Swapping side chains on a minibinder against FabZ

The starting design is a helical minibinder of 76 residues, modelled against the 3-hydroxyacyl-[acyl-carrier-protein] dehydratase FabZ from Gammaproteobacteria. Its first helix lies against strands of the target and a neighbouring loop, with support from its third helix and the stretch that follows. All structures and binding effects described here are computed predictions, not measurements.

Target sequence: MSLIQDNPFGAHQILQLLPHKYPFVFIDQVRSLDLDNKTILCEKLVSLSEPSLQGHFPGDPIFPGVLIIEALAQASGILTGCLEHGIHGDVEDFDSLLSTFQKAKLYLVESNVRNHRKVVPGCVLLLKAKVSRQKENVYRFEVEAQVDFETAARGFIMLALDR

Starting design: SELYENILSYVRQVLGAEVGREVEEVYEIADRAGEPPAMRLLRELRDALGATRFSPAVQRRRVREVLAAARRRLGQ

Predicted complex (target, then binder):
């Protein structure tokens, strides 16, 4: 199933699945989850009131490029947890999914992401991740962030699963 | 174009393969008519998708409305 019907991963579920807490949560919604093709599409609303804009920069708010990488890593992390659990987006199995996420610790071990354009408040950041390789406990993702369907950042990241 | 590929990828992933083929068909017609008609279609599709404000069902309907209008405009 390539589409998430009824948006089973809304804000409440995302906050339970990710180990991160406010204000270090950068996923607002999961739009598409495809376990067969090993892809995820998420959204992040970039608000003028974001704590992430503090000091970056006075009078010229720009969403930090390093936090775009973190957002892509969080999207990749959700995909990884779902792949490890074997879920096809069925919300009726959420407690079992949550148990998998609570046992799985993911670490960002490498990132190689080019920033193509600045991201300013008032936009929606589309976050795409696809598993390109998995060997043992290490996942490699091709990742891309878009604003208005134009590339804002693109590259790869690697997450290590520590059980 | 990069905009085209990104829109088409989103449509396929979120709205389904059938809508993706409909976008491809109309884009090919618009592209044969030239860059201005093709770019107009892409901007209209982007607006129809409307970021987070619309469900996939609404996005699908709005995309199809844009495609129908583009066909009429291009003499189809």

The binder's Leu3, Asn6, Ile7, Tyr10, Arg46 and Leu49 gather around Phe149, in a target loop. Along the binder's first helix, Glu2, Asn6, Ser9 and Tyr10 hydrogen-bond to the target's Thr151, Gln146, Lys128 and Arg31, respectively. Each round makes its swaps in the reference, meaning the best design so far, and is compared with it.

Round 1 combines L3A and T52F. The binder's Leu3, in the first helix, rests against the target's Phe149, and its Thr52, in the third, against the target's Glu43. The pair ranks worse and is dropped. Ala3 hardly reaches Phe149, while Phe52 leans on the target's Val124 instead of Glu43. Either the thinner cover on Phe149 or the loss of a polar neighbour for Glu43 could be responsible.

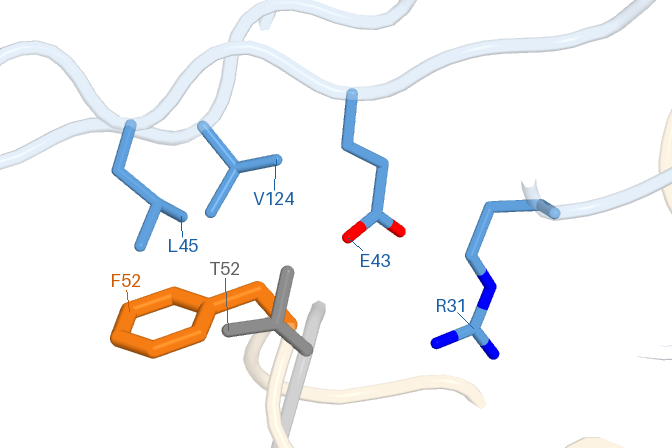
T52F near the target's Arg31, Glu43, Leu45 and Val124, with the old side chain gray, the new one orange and target residues blue. The close-ups each come from a single predicted structure, whose polar contacts are dashed; the text follows the consensus of the predictions, so the two can differ.

Round 2 tests E2A. The binder's Glu2 hydrogen-bonds to the target's Thr151 but also sits near the like-charged Glu144. The swap is predicted to be tolerated, and the reference stays. Ala2 makes no lasting contact with FabZ, so losing the bond may be offset by relief from repulsion, or neither may matter much.

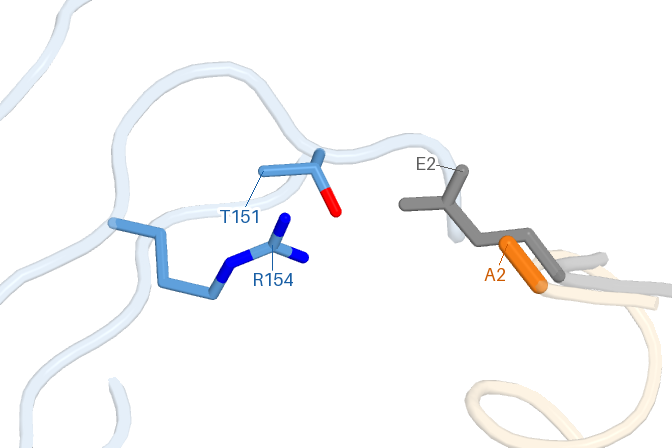
E2A beside the target's Thr151 and Arg154.

Round 3 makes Q13M, further along the first helix, where Gln13 only grazes the target's Leu3, Ser32, Leu41 and Lys128. Predicted affinity increases, and this design becomes the reference. Met13 settles against Leu41 and Lys128, with a backbone hydrogen bond to Ser32. Its flexible, nonpolar side chain probably suits the surface formed by the leucine and the lysine's hydrocarbon stem better than an amide does.

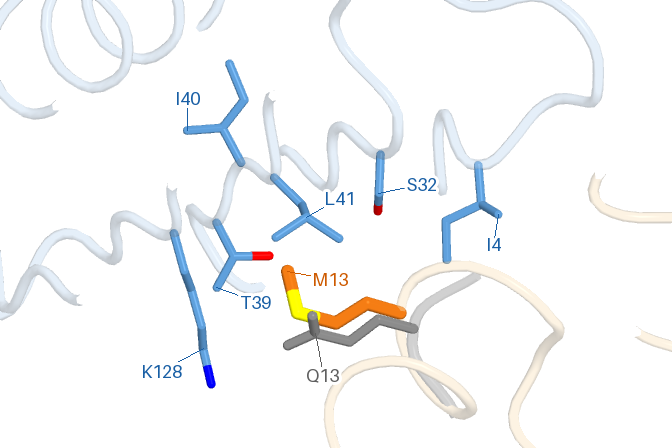
Q13M among the target's Ser32, Leu41 and Lys128.

In round 4, L3M replaces the binder leucine that lies against the target's Phe149. The ranking is about the same, so Leu3 remains. Met3 only brushes the ring, and the binder's Arg46 loses its contact with the target's Asp148. Neither contact appears essential.

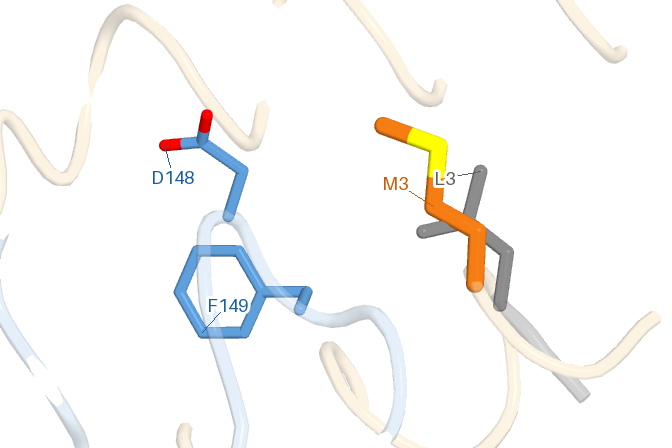
L3M next to the target's Asp148 and Phe149.

Round 5 introduces S9K where the binder's Ser9 hydrogen-bonds to the target's Lys128. Predicted affinity decreases, and the serine stays. Lys9 gives up the bond and puts a positive charge beside another positive charge, so repulsion is a likely cause.

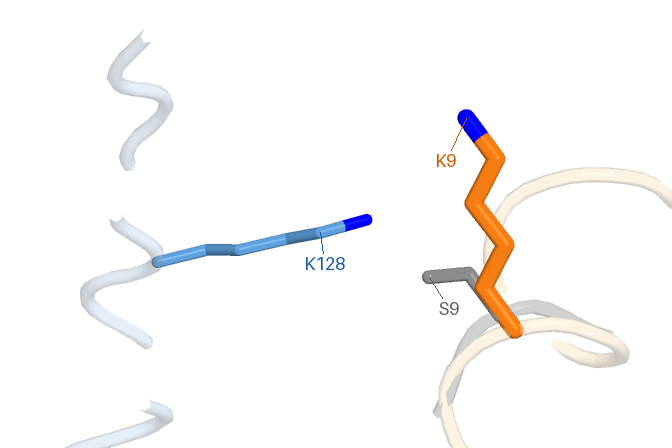
S9K facing the target's Lys128.

Round 6 pairs N6G with M13Q. The binder's Asn6 nestles against the target's Gln146 and Phe149, hydrogen-bonding to the former and to the backbone of the latter, while Met13 covers Leu41 and Lys128. Together the swaps are predicted to be damaging and are discarded. Gly6 loses the bonds, and Gln13 keeps the backbone bond to Ser32 without the nonpolar contacts. Glutamine has already ranked below methionine here, so the cost of the glycine is unclear, although glycine also tends to weaken helices.

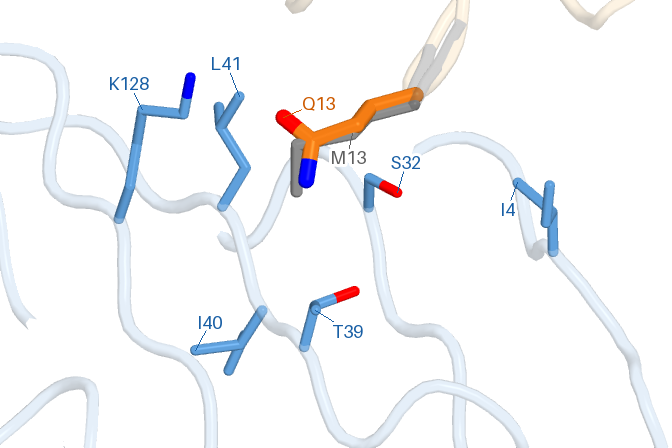
M13Q with the target's Ser32, Leu41 and Lys128.

Round 7 brings V14M and T52K. The binder's Val14, in the first helix, skims the target's Arg31, Ser32 and Leu41, and in the current reference Thr52 hydrogen-bonds to the target's Glu43. This design ranks worse and is set aside. Met14 presses against Arg31 and Leu41. Lys52 forms no salt bridge with Glu43, lying instead against the target's Leu126 and Phe149 with a backbone bond to Arg31, while the binder's Phe54 loses its own backbone bond to that arginine. A charge on a nonpolar patch may be costly, but the two swaps cannot be separated.

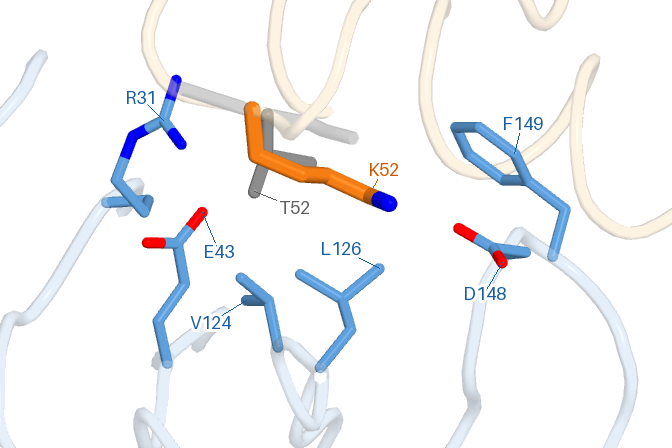
T52K amid the target's Arg31, Glu43, Leu126 and Phe149.

Round 8 applies E2D and L3V. The binder's Glu2 now makes only glancing contact with the target's Thr151 and Arg154, and Leu3 still meets Phe149. Predicted affinity is essentially unchanged, and neither swap is kept. Asp2 grazes Phe149, Val3 touches the target's Glu150, and the binder's Arg46 gains a salt bridge to Asp148. This end of the helix seems able to trade contacts with little consequence.

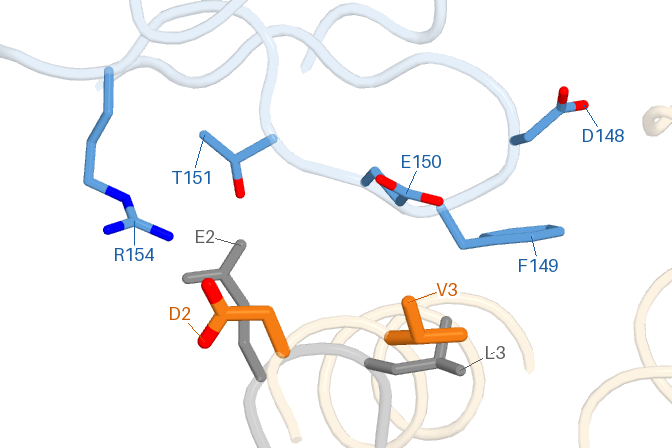
E2D and L3V near the target's Phe149, Glu150, Thr151 and Arg154.

Round 9 joins N6D to V14N, altering the binder asparagine that bonds to the target's Gln146 and Phe149 and the valine at the edge of Arg31, Ser32 and Leu41. The design ranks far worse and is rejected. The complex cannot be modelled reliably, so there are no new contacts to read. Aspartate cannot donate a hydrogen bond as asparagine does, and it would bring negative charge near the target's Glu144 and Glu150. That is a plausible cause, though Asn14 may contribute too.

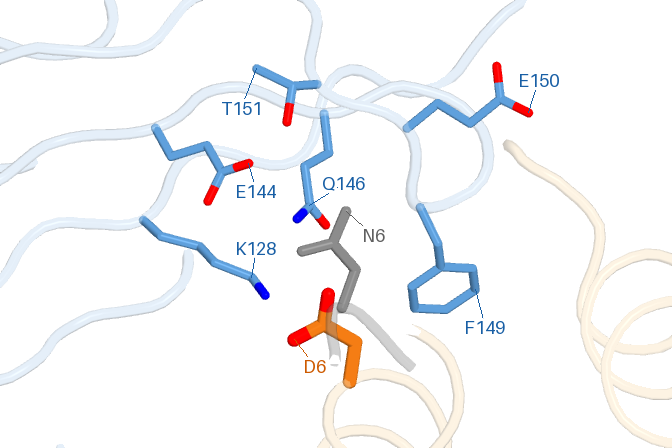
N6D with the target's Glu144, Gln146, Phe149 and Glu150.

Round 10 tries L3Y, putting an aromatic ring where the binder's Leu3 meets the target's Phe149. The swap is predicted to be tolerated but is not carried forward. Tyr3 contacts both Phe149 and Glu150, while the binder's Glu2 forms a salt bridge with the target's Arg154 and approaches the like-charged Glu144. With methionine and valine also accommodated, position 3 looks permissive.

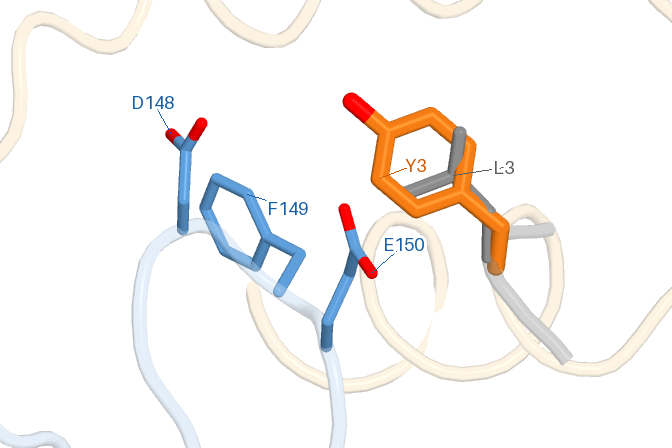
L3Y alongside the target's Asp148, Phe149 and Glu150.

In round 11, V14I enlarges the binder valine that lightly touches the target's Arg31, Ser32 and Leu41. The swap is predicted to be damaging, so Val14 stays. Ile14 fits more closely against Arg31 and Leu41, and the binder's Met13 gains a backbone bond to the target's Gln5, but Phe54 again loses its bond to Arg31. As this also happens in the design with Met14, extra nonpolar bulk may disturb the arginine's surroundings without offering it a polar partner.

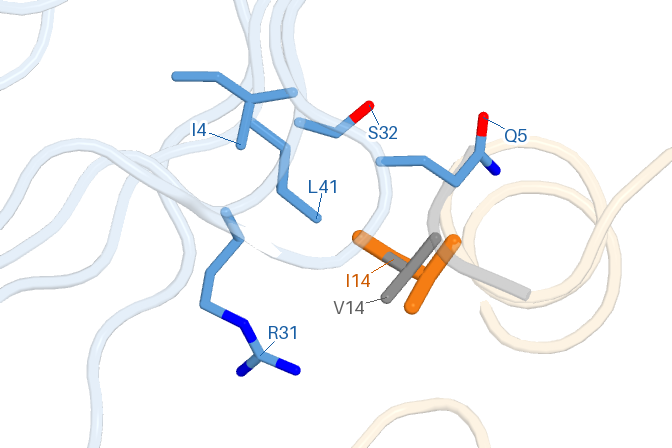
V14I near the target's Gln5, Arg31, Ser32 and Leu41.

Round 12 reverses a charge with E24R in the binder's second helix, where Glu24 makes no persistent contact with FabZ. The design ranks level with the reference, which is retained. Arg24 does not engage the target either, which probably explains the indifference.

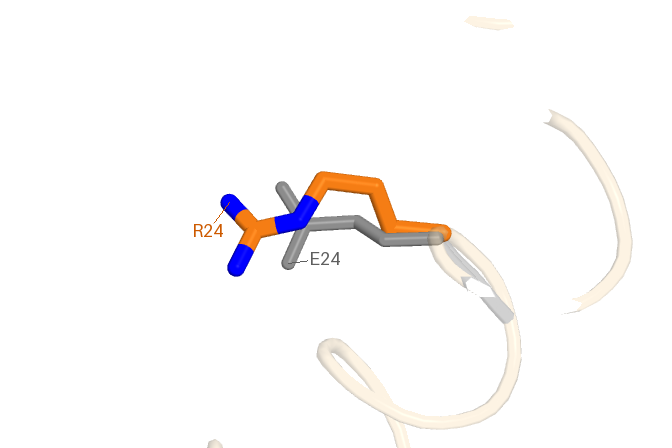
E24R, with no target residue close enough to be drawn.

Round 13 combines S9E and G50T. The binder's Ser9 hydrogen-bonds to the target's Lys128, while Gly50, in the third helix, has no regular partner on FabZ. The pair is predicted to be advantageous and enters the reference. Glu9 lies along Lys128 and forms a salt bridge with it, despite the nearby Glu144, and Thr50 just brushes Phe149. In the following loop, the binder's Arg53 takes over the backbone bond to Arg31 from Phe54 and contacts the target's Val124. The salt bridge is an appealing explanation, given how lysine fares at position 9, but neither swap is tested alone.

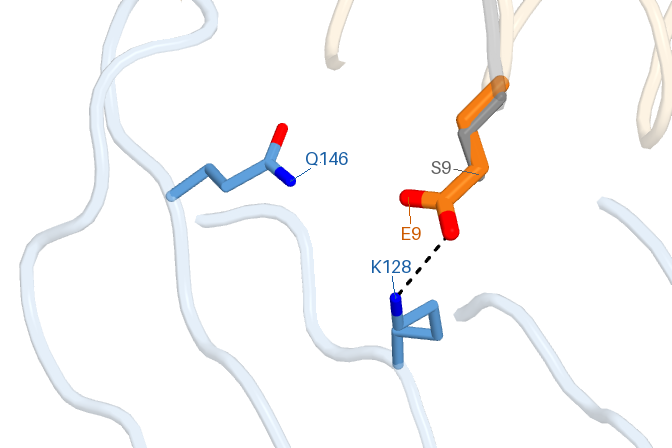
S9E beside the target's Lys128 and Gln146.

Round 14 uses I7V to shorten the binder's Ile7, which sits against the target's Phe149. Predicted affinity holds steady, and the reference keeps isoleucine. Val7 still reaches the ring, suggesting that the missing carbon adds little.

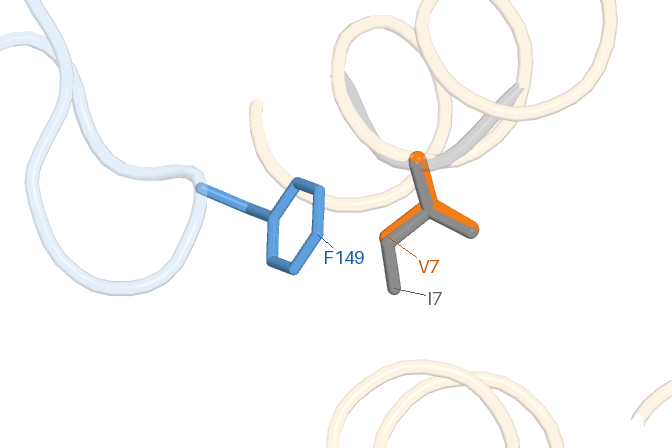
I7V against the target's Phe149.

Round 15 tests N6Y on its own, replacing the binder amide that hydrogen-bonds to the target's Gln146 and the backbone of Phe149. Predicted affinity decreases, and Asn6 stays. Tyr6 still touches both residues, but its hydrogen bonds go to the target's Glu144 and Thr151. These apparently do not make up for the original bonds, which the compact amide seems well shaped to form.

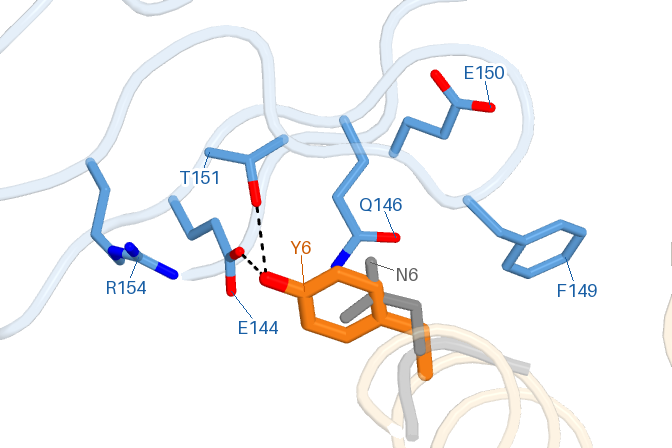
N6Y among the target's Glu144, Gln146, Phe149 and Thr151.

Round 16 adds a hydroxyl through F54Y, in the binder loop where Phe54 now only grazes the target's Arg31. The ranking hardly moves, and the swap is left out. Tyr54 finds no consistent partner on FabZ, so there seems to be little to gain or lose.

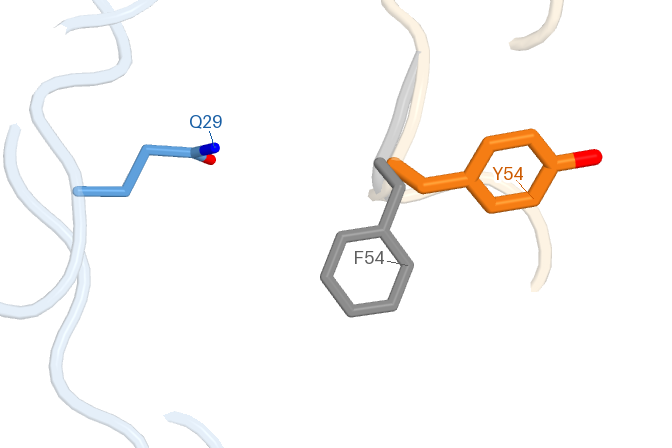
F54Y near the target's Gln29.

Round 17 makes V14Q at the binder valine bordering the target's Arg31, Ser32 and Leu41. The design ranks better and becomes the reference. Gln14 rests against Arg31 and hydrogen-bonds to the target's Asn7 and Arg31, as well as to the backbone of Gln5 and Arg31. The binder's Pro56 also comes to rest on that asparagine. An amide that both donates and accepts bonds probably suits this polar spot better than nonpolar bulk. Reach may matter too, although the shorter asparagine is tested only alongside N6D.

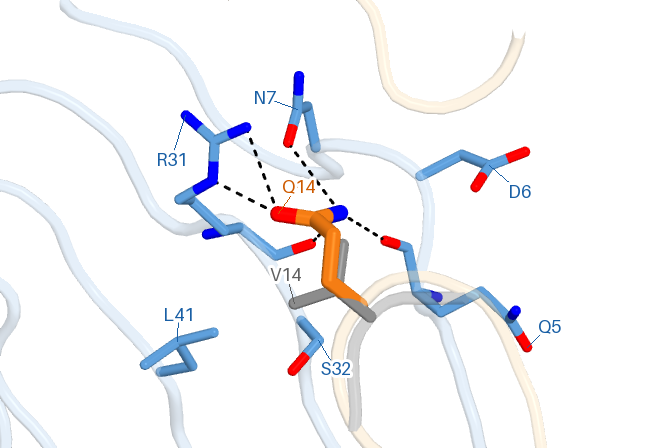
V14Q with the target's Gln5, Asn7, Arg31 and Ser32.

This is the best design overall. It carries S9E, Q13M, V14Q and G50T, ranks far better than the start, and has a confidently predicted interface.

Final design: SELYENILEYVRMQLGAEVGREVEEVYEIADRAGEPPAMRLLRELRDALTATRFSPAVQRRRVREVLAAARRRLGQ

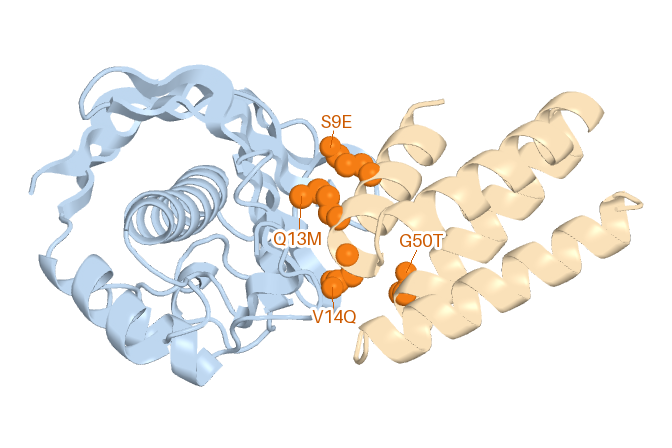
The whole final complex, with the target pale blue, the binder pale orange and side chains that differ from the start as orange spheres.

The predictions favor a binder whose first helix matches each patch of FabZ with its own chemistry. The target's Phe149 is enclosed by the binder's Ile7, Tyr10, Arg46 and Leu49, with valine serving equally at position 7. Asparagine is preferred at binder position 6, bonding to Gln146 and the Phe149 backbone. Methionine at 13 covers the target's Leu41 and Lys128, and glutamine at 14 engages the polar groups around Gln5, Asn7 and Arg31. Glutamate at 9 complements Lys128, though its predicted gain is shared with Thr50. In the final model, the binder's Arg53 and Arg60 add salt bridges to the target's Glu43 and Asp6, respectively.

The predictions argue against a positive charge facing Lys128, replacing the binder's Asn6, and extra nonpolar bulk at position 14. Large side chains at 52 are also doubtful, though seen only in paired swaps. Binder positions 2, 3, 24 and 54 accept some variation without predicted benefit. What this target appears to reward is a good match of charge, shape and hydrogen bonding along the middle of the first helix, more than added contact alone.